Q: The target is a DUF4911 domain-containing protein from Chitinophagaceae: MQSANKPATTSSHTIPMDVLLDIIRILFNNSLHWQVEGINEQEGTLLVQITHHQGNPKHQKALQNIIGILGDYNYYVKGTPQNEAIDY

The starting antibody Fv is: VH: EVQLVQSGAEVKKPGSSVKVSCKASGYTSKKDRLSWVRQAPGQGLEWMGVIVTIKGTTNYAQKFQGRVTITADESTSTAYMELSSLRSEDTAVYYCARAEYFRIDYLAYWGQGTLVTVSS VL: NFMLTQPHSVSESPGKTVTISCTRSSGSINIYNVQWYQQRPGSAPTTVIYEDDKRPSGVPDRFSGSIDSSSNSASLTISGLKTEDEADYYCQSYDNSVRGVVFGGGTKLTVL

A model of the two together, with the target as the first chain:
């Protein structure tokens, strides 16, 4: 395990199996540390903890790409998120 | 690999509509993003909108909102872009371009383009 | 909502090196990947760089991409220029706030 003196931030993400390989590829290619924290077989998802260093631009970019993939998956594949009530 | 084949060139009058088709062959996913991009003569590339066919969800560039409709027919692996209320400045080559669902920002596959000419 | 600004045209002699810039107007260039497309007259765009600095199979290694965080820009560098490199070049990124693709204005490369 690599020892680092820079600040690290850990975040949890629910990752659908449909995009799992591509997210793992991003994590691997950018040397982010990650750990499976849970499996939801009924929903077909994994709970994954990702650790990144705030001073590392590659880590920041990779995490933003992952967040974007998950957001667009929810919007285009699972349906439009119900973020706010429509105000008439 | 994925190949995208578009319908042929069209000549249209101002005020009419045009519907361009884009047929995919090879491996594709219903979760892939199919975008439409146009290019007026001598001008740059302009993104028009996208469809993801599994739910038919679309997202249109603000400039085209209200005039563009993107649809898909999964039984024929064909997507369509319809542009209404045509004007001379809509004369352009229209491209379909496809991104794999896990790469939200990379248009890896392009159709050959369809010239739409709007003239009287 | 941001723009990607490219020089309108660049020119250089065969065998030399040219760099085409792509500057993001707001927000960090590092947020999303930058792609570069080559377009020859009468043809559809083809990818020469994806994910900032990666080349698709068949693209010569004299094409390279880079990101400069301090100037908030991406660059396409073409070394050993050949006359067949004469084309239009577009950078492209993604705007998550509107879930849409953003193209740069394009750069006409002339090889003199």

Where do they meet?

A: On a mostly helical surface. VH covers target Y76 and V77 and reaches D18, V19 and D22, VL meets K61, and both chains form salt bridges to D72. Every structure and outcome here is computed, not measured. Numbering is sequential along each chain; binder residues carry VH or VL, and unmarked residues are the target's.

Q: VL I31 grazes K61, Q64 and N65, and VL N33 grazes K61 and N65. Would VL I31->G/VL N33->D bind better or worse than the start?

A: Better, by prediction, so it becomes the working design. VL D33 hydrogen-bonds to N65, while VL G31 only brushes Q64. A carboxylate accepting a bond from that amide may help, though neither mutation is tested alone.

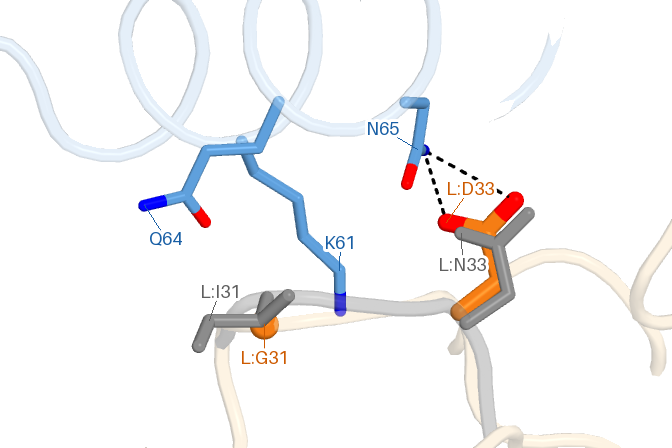
VL I31->G/VL N33->D beside K61, Q64 and N65, with old side chains gray, new ones orange and target residues blue. These views use one predicted model apiece and draw its polar contacts as dashes; the description keeps to bonds found in a majority of the models.

Q: VL N30 skims K61 and Q64, and VL Y94 hydrogen-bonds to D72. Does VL N30->H/VL Y94->M make the binder less sticky?

A: Yes, it is predicted to be less sticky. The histidine only skims K61, and methionine, lacking a hydroxyl, loses the D72 bond. That may contribute, though other contacts also rearrange.

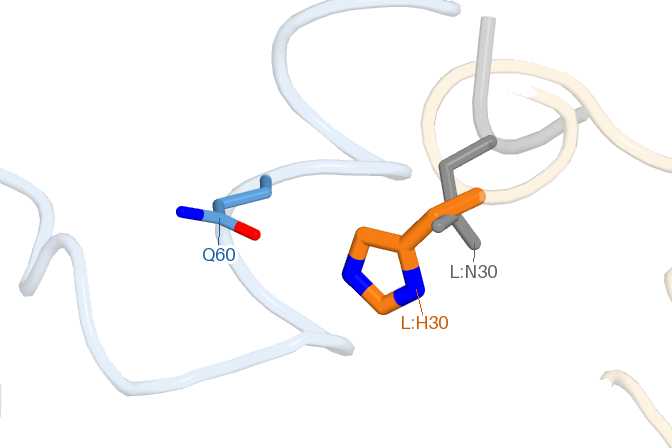
VL N30->H near Q60, with the old binder laid onto the new pose.

Q: VH K55 rests against V77. What's the likely effect of VH K55->H/VL N30->Y?

A: Likely a large loss in predicted binding. The candidate cannot be placed reliably on the target, so contacts offer no explanation.

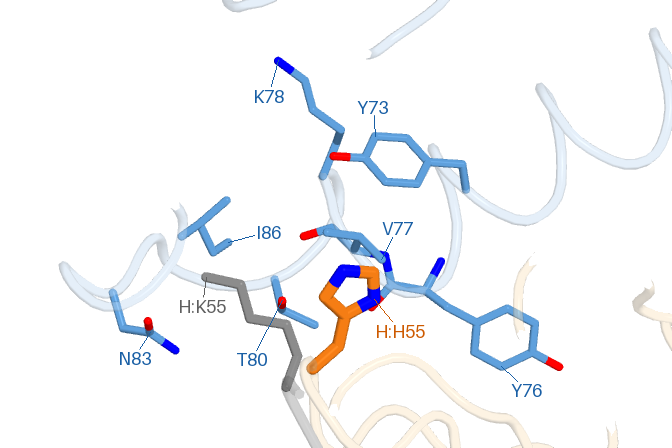
VH K55->H near Y76, V77 and K78, laid onto the earlier design's pose.

Q: VH F102 lies against V19, Y73 and V77. Is VH K55->W/VH F102->R a better binder than the working design?

A: No, it is modelled as far poorer, with no dependable pose. A charge may suit that hydrophobic patch badly, but the tryptophan could also be responsible.

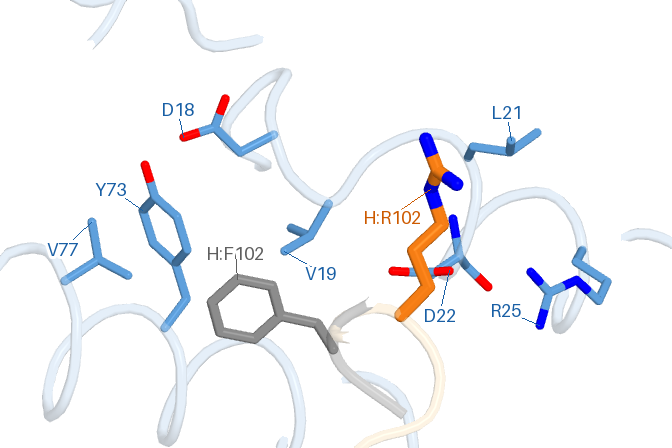
VH F102->R near V19, Y73 and V77, laid onto the earlier design's pose.

Q: VH Y101 contacts D22, and VL N96 brushes G68 and D72. Does VH Y101->G/VL N96->Y hurt binding?

A: No, it is predicted to help, and both mutations are kept. VH G101 has no lasting contact, but VL Y96 settles against G68 and D72. Glycine leaves room on a helix face, which the ring plausibly fills, although the credit cannot be divided.

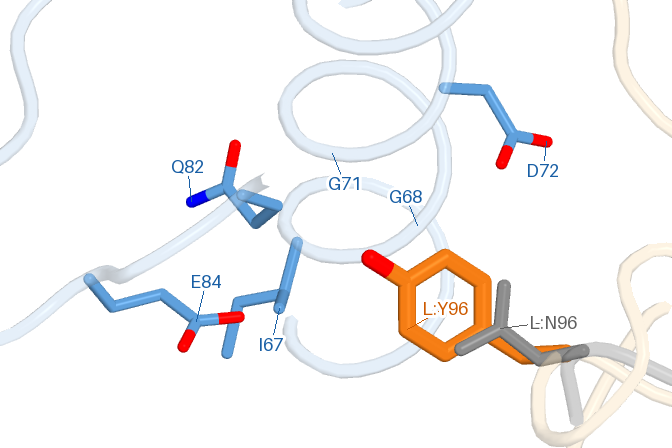
VL N96->Y beside G68, G71 and D72.

Q: VH K31 touches D18, and VH N59 touches Y76. Would VH K31->G/VH N59->I bind better or worse?

A: Worse than the working design, as computed. VH I59 reaches Y75 as well as Y76, but the glycine gives up D18, and VH I54 leaves V77. Those losses may outweigh the gain.

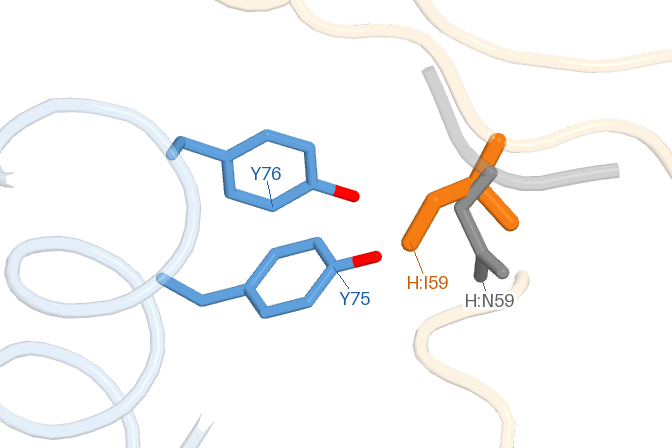
VH N59->I beside Y75 and Y76.

Q: VH I104 sits on G68 and I69, and VL Y32 has a backbone hydrogen bond to K61. Is VH I104->V/VL Y32->G less sticky?

A: No, about equally sticky in the prediction, so it is not adopted. The valine contacts D72 instead. The glycine keeps the K61 bond, presumably because a backbone bond needs no particular side chain.

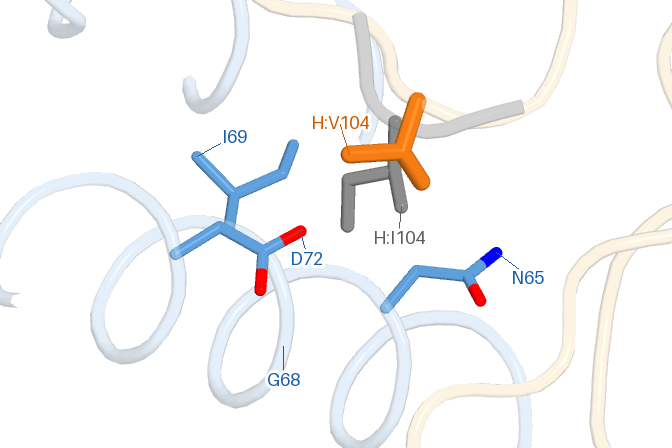
VH I104->V beside G68, I69 and D72.

Q: At those same positions, what's the likely effect of VH I104->Y/VL Y32->T?

A: No real change in expected binding, and the working design stays. The tyrosine lies against N65 and I69 and hydrogen-bonds to N65, while the backbone bond to K61 survives. VL Y96 trades D72 packing for an N65 bond, so gains and losses may cancel.

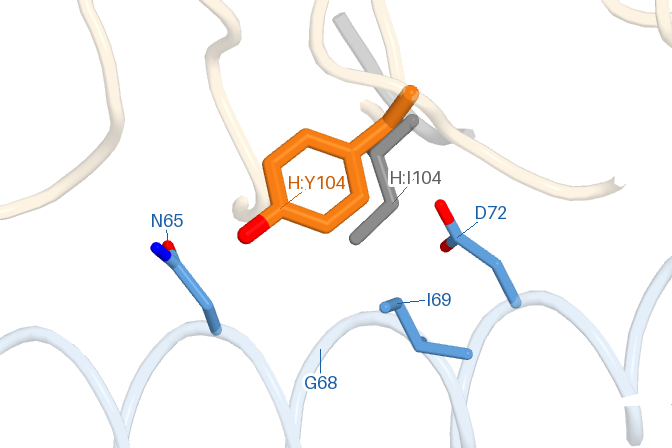
VH I104->Y beside N65, G68 and I69.

Q: With VH K55 still on V77 and VH I104 on G68 and I69, is VH K55->I/VH I104->R the better binder?

A: No, it is predicted to be poorer. VH I55 keeps V77, but VH R104 retains only G68. VH I54 also comes off V77, and VL Y96 off D72, so thinner packing may explain it.

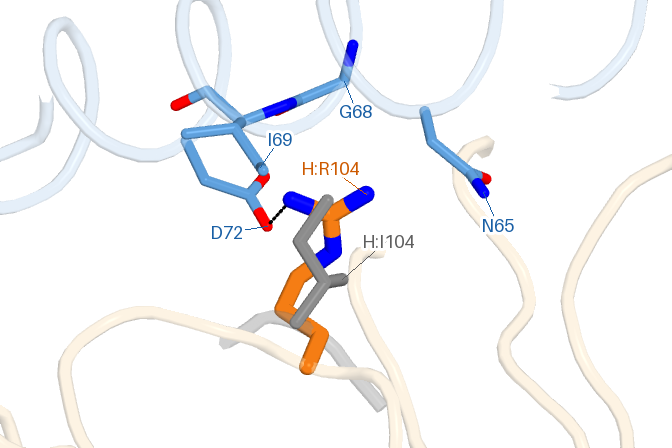
VH I104->R beside G68, I69 and D72.

Q: VH V52 presses on Y76, and VH T58 grazes Y75 and Y76. Does VH V52->I/VH T58->A hurt?

A: No, it computes as essentially neutral and is not kept. Isoleucine still presses on Y76 and alanine grazes it, suggesting that these modest swaps preserve the fit.

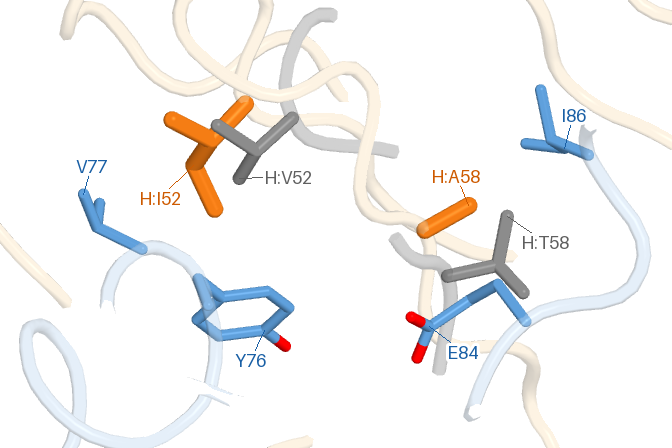
VH V52->I/VH T58->A beside Y76 and V77.

Q: VL R99 forms a salt bridge with D72 and leans on Y75. Would VH I104->Y/VL R99->N bind better or worse?

A: Far worse, by prediction, and the pose shifts. VH Y104 meets N65 and I69. VL N99 contacts Y75 and Y76 but offers D72 only a neutral hydrogen bond. Since VH Y104 is tolerated in an earlier pairing, the lost salt bridge is the likelier cause.

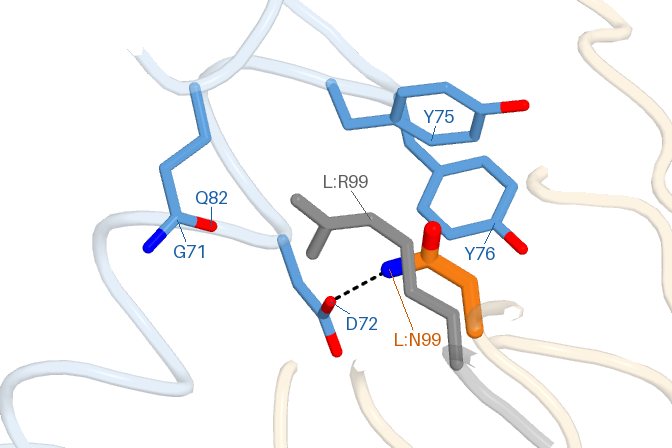
VL R99->N beside D72, Y75 and Y76.

Q: VH S29 has no stable contact, and VL D33 hydrogen-bonds to N65. Does VH S29->R/VL D33->Y make the binder less sticky?

A: No, it is predicted to be far stickier and becomes the working design. VH R29 forms a salt bridge with D22 and a hydrogen bond to the D18 backbone. VL Y33 lies against K61 and N65, hydrogen-bonds to N30 and has a backbone bond to N65. Nearby, VL I29 gains a backbone bond to K61. Both mutations plausibly contribute, one matching an acidic patch and the other combining a broad ring with a polar tip.

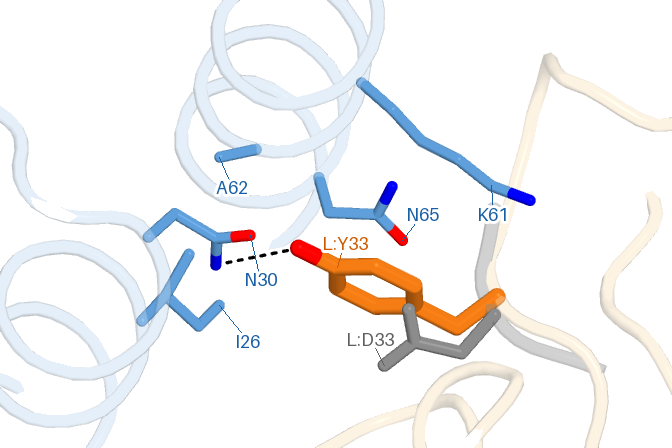
VL D33->Y beside target N30, K61 and N65.

Q: Given those VL Y33 contacts, and VH N59 on Y76, what's the likely effect of VH N59->V/VL Y33->N?

A: A large predicted loss. The valine touches Y75 and Y76, while VL N33 keeps only a hydrogen bond to N65. Losing the ring probably matters, but an earlier candidate replacing VH N59 also falls behind, so both may cost something.

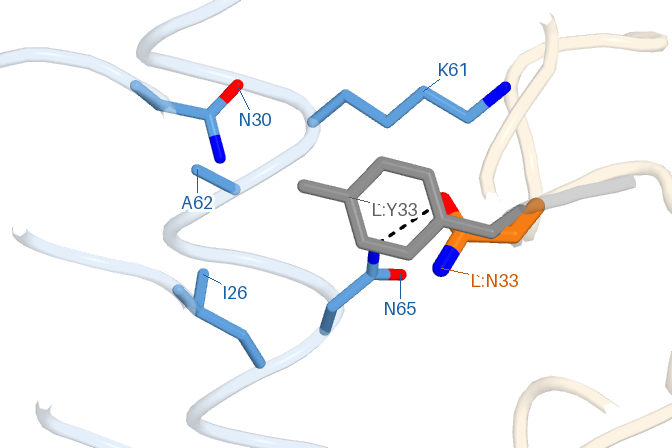
VL Y33->N beside target N30, K61 and N65.

Q: VL G31 only skims K61, Q64 and N65. Is VL G31->Y/VL Y33->G a better binder than the working design?

A: No, it is modelled as poorer. VL Y31 still only skims those residues, and VL G33 hardly reaches K61 and N65. A nearby tyrosine apparently cannot stand in for VL Y33.

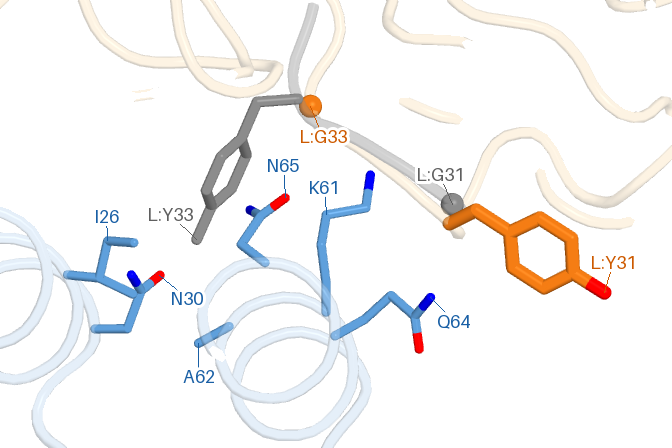
VL G31->Y/VL Y33->G beside K61, Q64 and N65.

Q: VL K54 touches N29, and VL Y33 spans N30, K61 and N65. Does VL Y33->L/VL K54->V hurt?

A: Yes, predicted binding suffers greatly. Valine keeps N29, and leucine still meets K61 and N65, but without tyrosine's hydrogen bonds. Hydrophobic bulk alone seems insufficient, though removing the lysine may also matter.

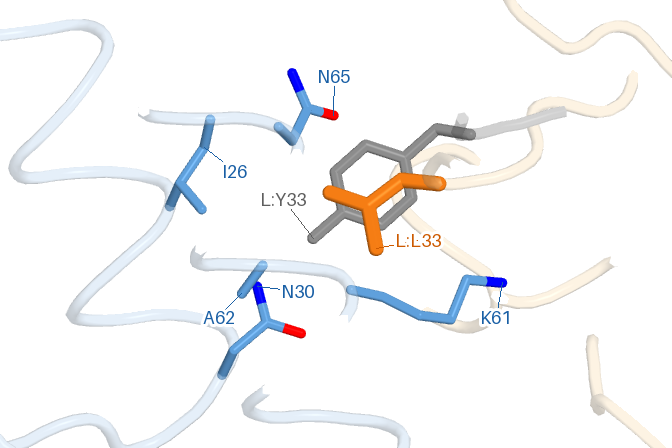
VL Y33->L beside target N30, K61 and N65.

Q: VH T57 touches Y76 and hydrogen-bonds to its backbone, while VH F102 nestles among V19, D72, Y73, Y76 and V77. Would VH T57->L/VH F102->N bind better or worse?

A: Far worse, as computed. Leucine touches Y76 but loses the bond. VH N102 bonds to the D18 backbone and keeps a backbone bond to D22, yet packs only against V19. The missing ring and hydroxyl are both plausible causes.

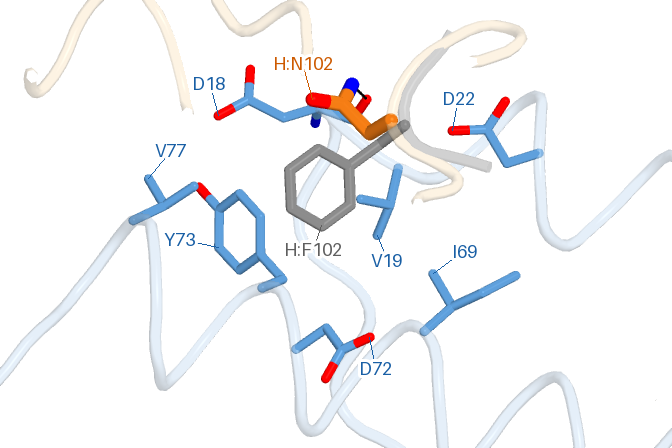
VH F102->N beside D18, V19, Y73 and V77.

Q: Which design comes out best overall?

A: The one carrying VH S29->R/VH Y101->G/VL I31->G/VL N33->Y/VL N96->Y. It has a confidently modelled interface and is predicted to bind far better than the start.

Its sequence is: VH: EVQLVQSGAEVKKPGSSVKVSCKASGYTRKKDRLSWVRQAPGQGLEWMGVIVTIKGTTNYAQKFQGRVTITADESTSTAYMELSSLRSEDTAVYYCARAEGFRIDYLAYWGQGTLVTVSS VL: NFMLTQPHSVSESPGKTVTISCTRSSGSINGYYVQWYQQRPGSAPTTVIYEDDKRPSGVPDRFSGSIDSSSNSASLTISGLKTEDEADYYCQSYDYSVRGVVFGGGTKLTVL

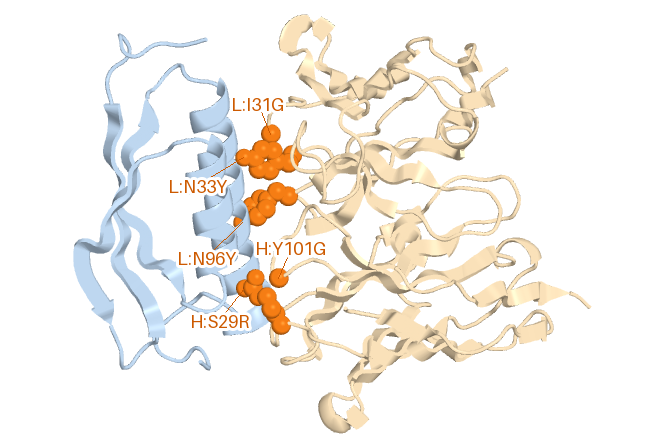
The whole final complex, with the target pale blue, the binder pale orange and side chains that differ from the start as orange spheres.

Q: What does this target want from a binder?

A: The predictions favor positive side chains facing its acids: VH R33 and VL R99 at D72, VH R29 at D22, and VH K31 at D18. They favor aromatics too: VH F102 among V19, Y73 and V77, VL Y96 over G68, and tyrosines that also hydrogen-bond, VL Y33 to N30 and VL Y94 to D72. Around Y76, they support compact hydrophobic residues such as VH V52 alongside polar VH T57 and VH N59.

VL Y32 tolerates smaller residues, and VH I104 tolerates valine or tyrosine. The predictions discourage arginine at VH 102 or VH 104, replacing VH K55, neutralizing VL R99, and removing the rings of VH F102, VL Y33 or VL Y94. Because the mutations come in pairs, each single-position preference remains an inference.